# Editing an antibody Fv against a CdiI immunity protein domain

The starting design is a 223-residue antibody Fv facing a CdiI immunity protein domain-containing protein from Pseudonocardiaceae. All structures and binding outcomes here are computed predictions, not measurements.

Target: MNDQITPHEQRTQALRDLVELRIPVRAATSALSRFNWDSEDELVPLTRGDAIRVLRGYLDQTLNTEDIQLWAESLEGRDDVGREPGFADQLTEFLFEVATPELAGPLTPELAQRWIATFSTGSTHK

Starting design: VH: EVQLEQSGAELMKPGASVKISCKATGYSITSGLLEWIKQRPGHSLEWIGEIIAKFGLVYYNEKVKGKVTFTADASSNTAYMQLSSLTSEDSAVYYCARITLDYFYWGQGTTLTVSS VL: DIELTQSPATLSVTPGDSVSLSCRASQSIGGNVHWYQQKSHESPRLLIKYDDEQESGIPSRFSGSGSGTDFTLSINSVETEDFGVYFCQQVVGLVFTFGGGTKLDIK

Predicted structure:
Amino acid sequence: MNDQITPHEQRTQALRDLVELRIPVRAATSALSRFNWDSEDELVPLTRGDAIRVLRGYLDQTLNTEDIQLWAESLEGRDDVGREPGFADQLTEFLFEVATPELAGPLTPELAQRWIATFSTGSTHK
Amino acid sequence: EVQLEQSGAELMKPGASVKISCKATGYSITSGLLEWIKQRPGHSLEWIGEIIAKFGLVYYNEKVKGKVTFTADASSNTAYMQLSSLTSEDSAVYYCARITLDYFYWGQGTTLTVSS
Amino acid sequence: DIELTQSPATLSVTPGDSVSLSCRASQSIGGNVHWYQQKSHESPRLLIKYDDEQESGIPSRFSGSGSGTDFTLSINSVETEDFGVYFCQQVVGLVFTFGGGTKLDIK
């Protein structure tokens, strides 16, 4: 049989490409736009590792702030994106702050360092 | 194309200091980050620290507190690691590396031998 | 500090065998594990980035998998040039952590 993947698998991969920055943010959001937003399941988790990757991309200048904001905006409020257990509130707050610089202030190296430290304390609390 | 060229091998006496250089081409050393990594013979890689020169940030592994200093010179596009108060435990190959979201570049390594 | 524990420390195999190399993090931070091959007197060579993304130019017999605290480098049908030491690496916050390495001996 041909190597066909289902629409569910295609959607999951497109979402992983965005969440995990496997391709440029704008390409990932474009690819994801082909799928309906309805889902009864969380398809891809957002993890502390994903957040740290974005924050290090800011610090190392490989991500510009416009793409970082688009990344956060594109993930904020999605029901098909889960949260790493024990860190859901922190990850949700992180997404809000990065997506909404007009309310939360711009991303700065000081803010990035504080979020990295927060996500690096490592303890999972239930 | 990014390249990281390190200074040559060093033979040093205990108690001395040495400065290892890492010259970058293909990007500006002062607009990105750079890692320093140690490897003793037969051992794994050990992170020494990083410099993020654009933001004036330097981070050292706690295990090397007081032993190392990182600097960068924009005009020569070269980063430096200075090791002080050398002992035989400092004998190793030292790497500079640019490890970012998109890039994984390593220098060729600098062999340091501390011998009395 | 987060530690990366690699096992086995040494693995001796015949060309054509398939092997799995383990890297375990002392606690989870959600992945971002990279795998390197290092041959004698050379700089590390990146094989796999971000848990499972094969680096460009790396033979398809190398693959990565895992999540949470458990990560695996798989080599399907080992070749004689695969001799060397394999390291996993993770960035935890601003701290780079390397595993102790697995030495792959090929008969």

Numbering is sequential along each chain. Binder residues carry the prefix VH or VL, and unprefixed residues belong to the target.

The Fv straddles the helix running from R48 to D60. CDR-H3 covers its end and the following loop at T62 and L63, while CDR-H2 reaches L59, P109 and Q113. VH E35 and VH E50 form salt bridges with R56. VL meets R22, R48, G49, R53, I116 and S120. Each mutant is built from, and compared with, the best design so far, called the reference.

## 1. VH L101I

The VH L101I mutant is predicted to perform better than the reference. In CDR-H3, leucine lies against R53, G57 and L63, and its backbone hydrogen-bonds to D60. Isoleucine keeps these contacts and adds R56 and T62, although VL N32 loses its hydrogen bond to R53. Branching nearer the backbone may suit this surface better. The edit is carried forward.

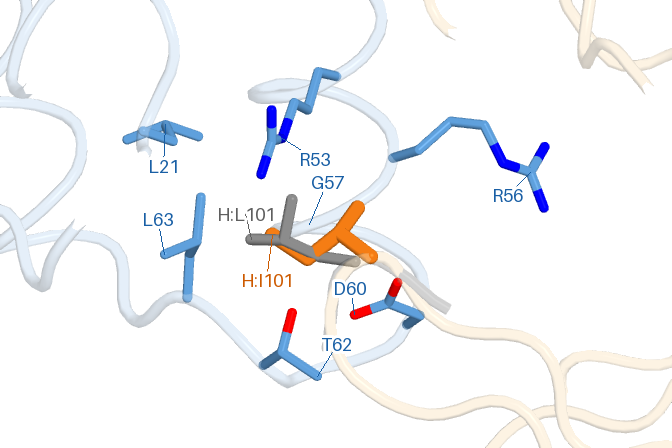
VH L101I near R53, R56, G57 and L63, with the old side chain gray, the new one orange and target residues blue. Here and below, any dashes link polar atoms that lie close in one sampled model; a bond that most other predictions lack is treated as absent in the text.

## 2. VH D102Y

The predicted outcome of VH D102Y is a gain in binding. Aspartate at this CDR-H3 position only grazes T62, whereas tyrosine rests on both T62 and L63. An aromatic ring plausibly covers these nonpolar groups better than a short, charged side chain. VL N32 also recovers its bond to R53. This mutant becomes the reference.

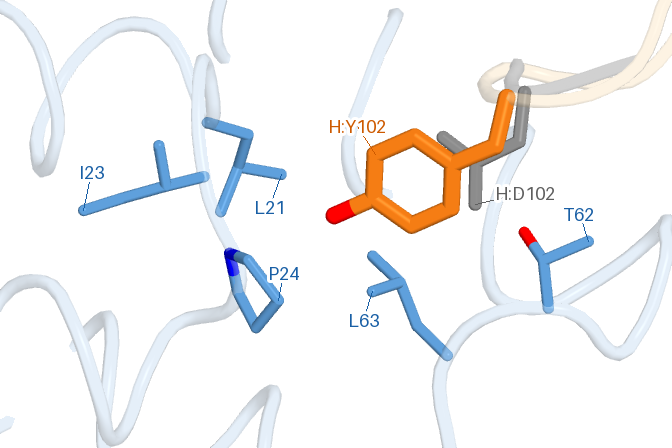
VH D102Y beside L21, T62 and L63.

## 3. VL S28G

The VL S28G edit is neutral with respect to predicted affinity. This CDR-L1 position hydrogen-bonds to R48 through its backbone, which glycine does equally, so the serine side chain appears dispensable. The reference stands.

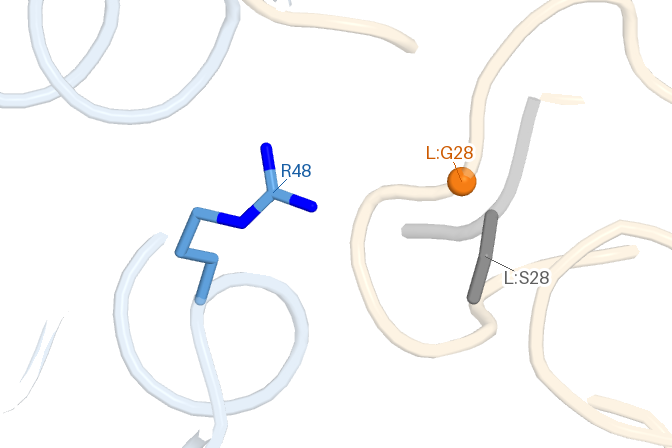
VL S28G beside R48.

## 4. VH E35D and VL Y50L

Combining VH E35D with VL Y50L brings no predicted gain or loss, and neither is kept. The shorter VH D35 gives up the salt bridge to R56. In CDR-L2, leucine retains tyrosine's contact with R53 and adds packing and a backbone hydrogen bond with R22. VH I101 loses its contacts with G57 and D60. These changes may cancel, or each may matter little.

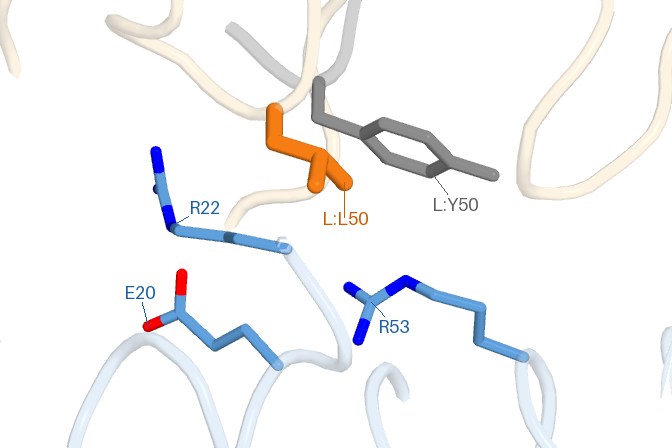
VL Y50L among E20, R22 and R53.

## 5. VH L33W

The VH L33W mutant is predicted to perform far worse than the reference and is discarded. In CDR-H1, tryptophan extends leucine's contact with D60 to L59. However, VH I52 leaves L59, VH F55 leaves Y58, and VH K54 loses its hydrogen bond to Q61. In this setting, the bulky ring may disturb neighbouring CDR-H2.

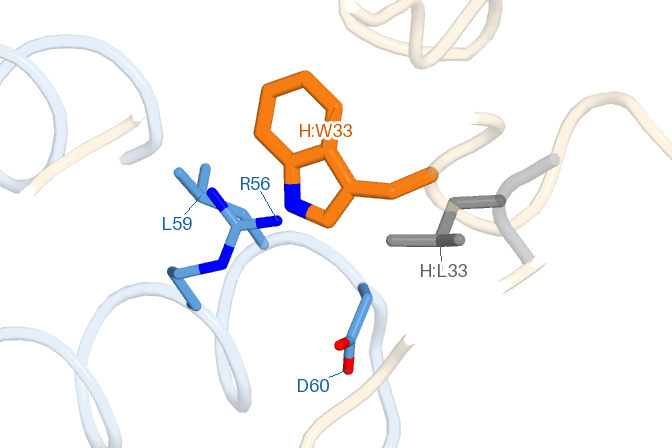
VH L33W beside R56, L59 and D60.

## 6. VH I52M

The computed outcome of VH I52M is a loss of binding, so isoleucine stays. Both side chains touch L59 from CDR-H2, and VL F96 even regains contact with R56. The contacts do not explain the loss, though methionine's greater flexibility may carry a cost.

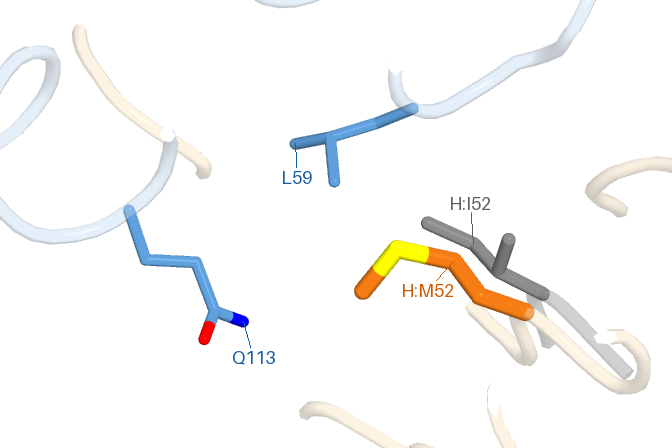
VH I52M near L59 and Q113.

## 7. VH K54L and VL I29S

Together, VH K54L and VL I29S reduce predicted affinity and are not retained. VH L54 still touches Q61 but cannot make lysine's side-chain hydrogen bond. In CDR-L1, serine only brushes G49, losing the bond between the two backbones. The backbone bond from VH I101 to D60 also disappears. Lost hydrogen bonding is a plausible cause, but neither edit can be singled out.

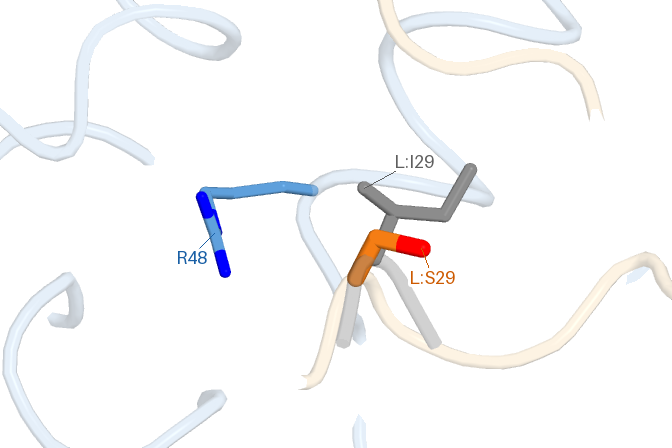
VL I29S near R48.

## 8. VL V91I

VL V91I yields no predicted gain or loss. Valine in CDR-L3 sits against R56, while the larger isoleucine makes only glancing contact with I52 and R56. Nearby, VL V92 gains contact with I52 and VL Q27 bonds to the S120 backbone, but VL I29 loses its bond to G49. Contacts seem merely redistributed, and valine stays.

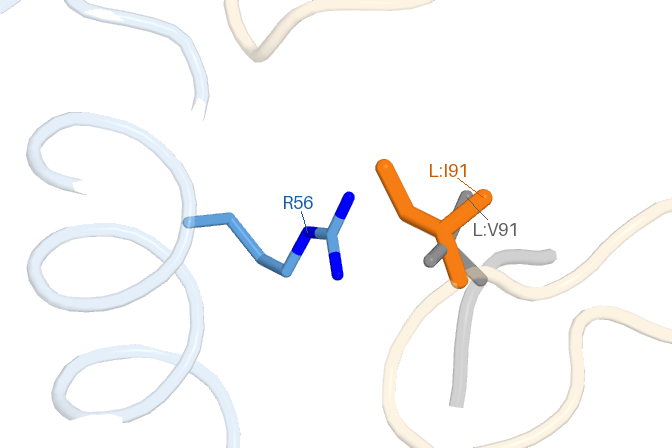
VL V91I beside R56.

## 9. VH Y59Q

The VH Y59Q mutant is predicted to perform on par with the reference, which is unchanged. Tyrosine in CDR-H2 lies against Q113 and hydrogen-bonds to it, whereas glutamine scarcely reaches it. This polar contact apparently contributes little.

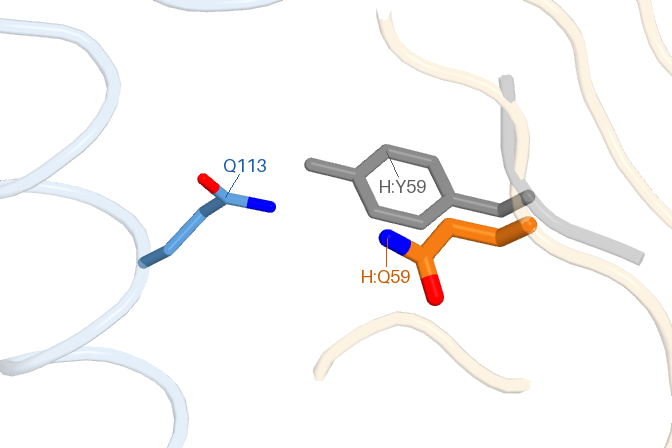
VH Y59Q beside Q113.

## 10. VH I101D and VH Y102D

The predicted outcome of VH I101D with VH Y102D is a large loss of binding, and both are rejected. The pair replaces the CDR-H3 side chains covering R53, R56, G57, T62 and L63, and the Fv can no longer be placed reliably on the target. Earlier designs dock with VH D102, so VH D101 is the likelier cause, putting a negative charge on a nonpolar patch near D60.

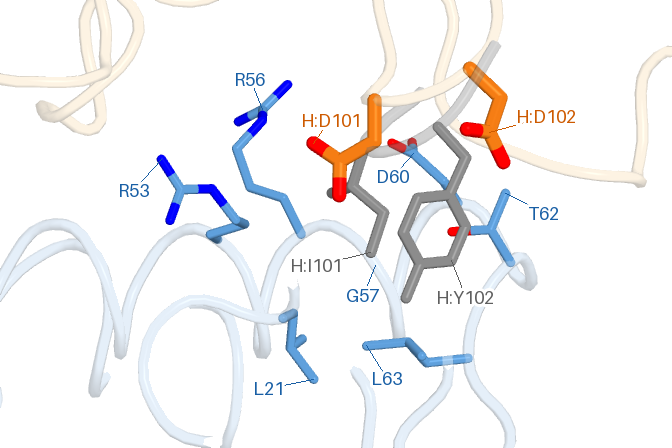
VH I101D and VH Y102D near R56, G57, D60, T62 and L63.

## 11. VH L33W and VL V92F

Together, VH L33W and VL V92F enhance predicted affinity, and both enter the reference. In CDR-L3, valine hardly meets S120, but phenylalanine nestles among R48, G49, I52, F119 and S120. VH W33 now spans R56, L59 and D60. VH E35 and VH E50 lose their salt bridges to R56, while VL E53 gains one with R53.

This mutant differs from mutant 5 only by VL V92F, so that edit reverses the large loss, probably by filling a largely hydrophobic site between helices. Whether tryptophan helps once phenylalanine is present remains untested.

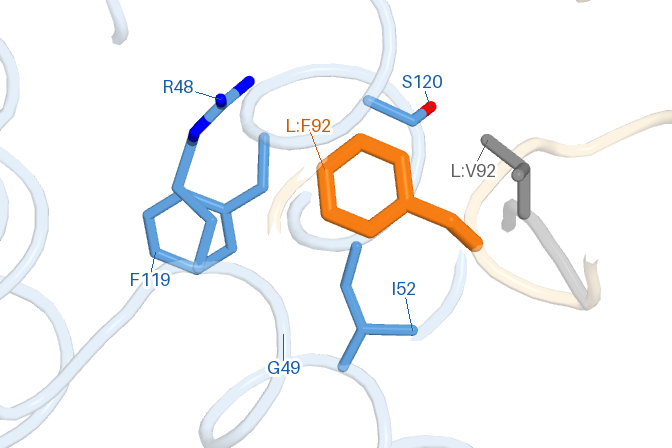
VL V92F among R48, G49, I52, F119 and S120.

## 12. VH G32K and VL G93I

The mutant carrying VH G32K and VL G93I is predicted to bind far worse and is dropped. In CDR-H1, lysine turns a marginal contact with D60 into packing and a hydrogen bond to its backbone. In CDR-L3, isoleucine meets R48 and I52 but lacks glycine's backbone bond to R56. The Fv shifts, and VH T100 leaves D60 and T62. Either added side chain could be crowding the interface.

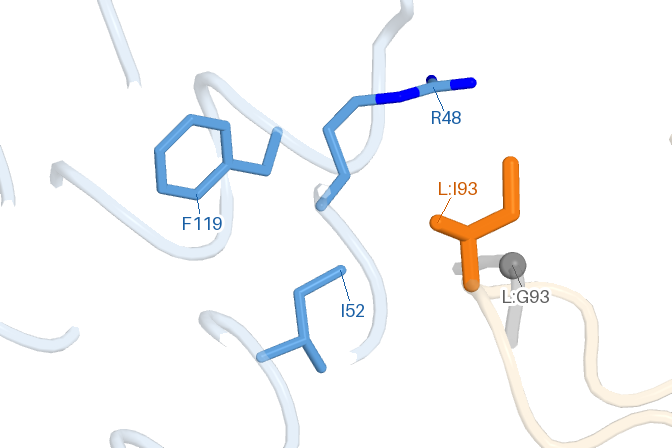
VL G93I near R48, I52 and F119, with the old binder overlaid on the new pose.

## 13. VH T100D

The VH T100D mutant is predicted to perform far worse than the reference, so threonine stays. Threonine in CDR-H3 rests against D60 and T62, whereas aspartate places a like charge beside D60. Repulsion probably drives the accompanying shift in pose, which detaches VH I101 from R56, G57 and D60. VH E35 and VH E50 regain their salt bridges to R56, but this does not compensate.

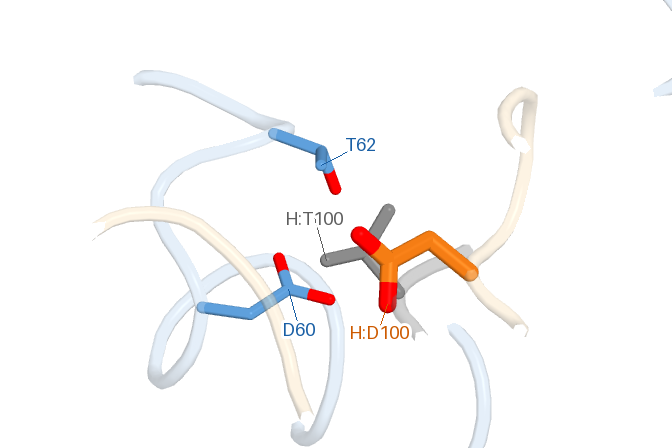
VH T100D beside D60 and T62.

## 14. VH F55H and VL E53I

The computed outcome of VH F55H with VL E53I is a loss of binding, and neither is kept. In CDR-H2, histidine retains L59 and P109 and bonds to the L59 backbone, but loses phenylalanine's contact with Y58. In CDR-L2, isoleucine trades the R53 salt bridge for packing against R22. The pose shifts, and again the R56 salt bridges return. Reduced hydrophobic cover or the lost charge pair could be responsible.

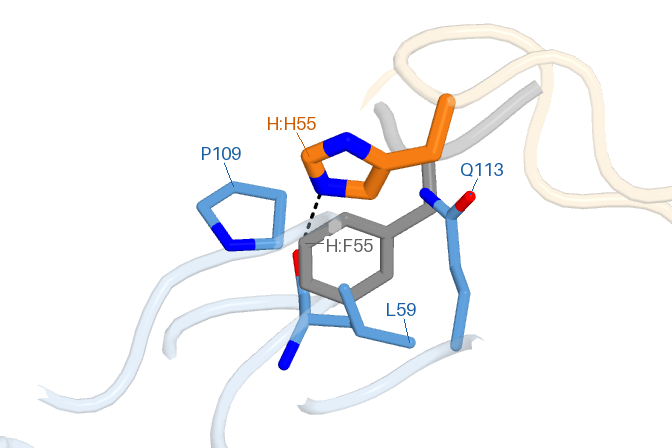
VH F55H near L59, P109 and Q113, with the old binder overlaid on the new pose.

## What the predictions favor

The best design is mutant 11, carrying VH L33W, VH L101I, VH D102Y and VL V92F. Its interface is modelled with confidence, and it is predicted to bind far better than the starting design.

Final design: VH: EVQLEQSGAELMKPGASVKISCKATGYSITSGWLEWIKQRPGHSLEWIGEIIAKFGLVYYNEKVKGKVTFTADASSNTAYMQLSSLTSEDSAVYYCARITIYYFYWGQGTTLTVSS VL: DIELTQSPATLSVTPGDSVSLSCRASQSIGGNVHWYQQKSHESPRLLIKYDDEQESGIPSRFSGSGSGTDFTLSINSVETEDFGVYFCQQVFGLVFTFGGGTKLDIK

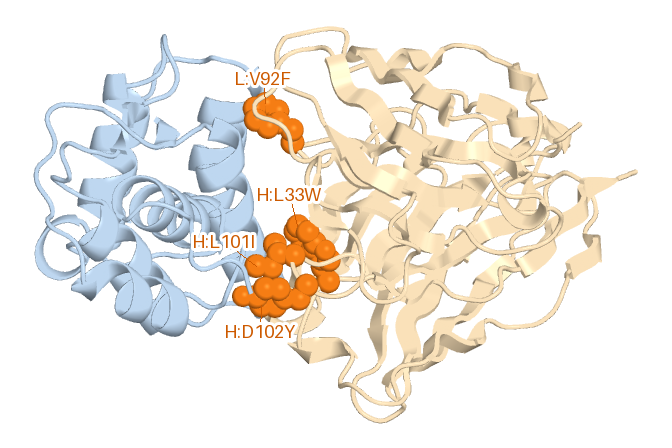
The final complex, with the target pale blue, the binder pale orange and side chains differing from the start as orange spheres.

The predictions favor nonpolar cover at both ends of the target's R48–D60 helix. At one end, VH 101 suits isoleucine over G57 and L63, and VH 102 suits tyrosine over T62 and L63. At the other, VL 92 suits phenylalanine against I52 and F119. Isoleucine is preferred to methionine at VH 52. Paired edits more tentatively support keeping VH K54 at Q61, VH F55 at L59 and P109, and VL E53 at R53. Salt bridges to R56 and the hydrogen bond to Q113 appear dispensable.

The predictions argue against negative charge near D60, at VH 100 and probably VH 101. They also disfavor enlarging the VH G32 and VL G93 pair, and introducing VH W33 without VL F92.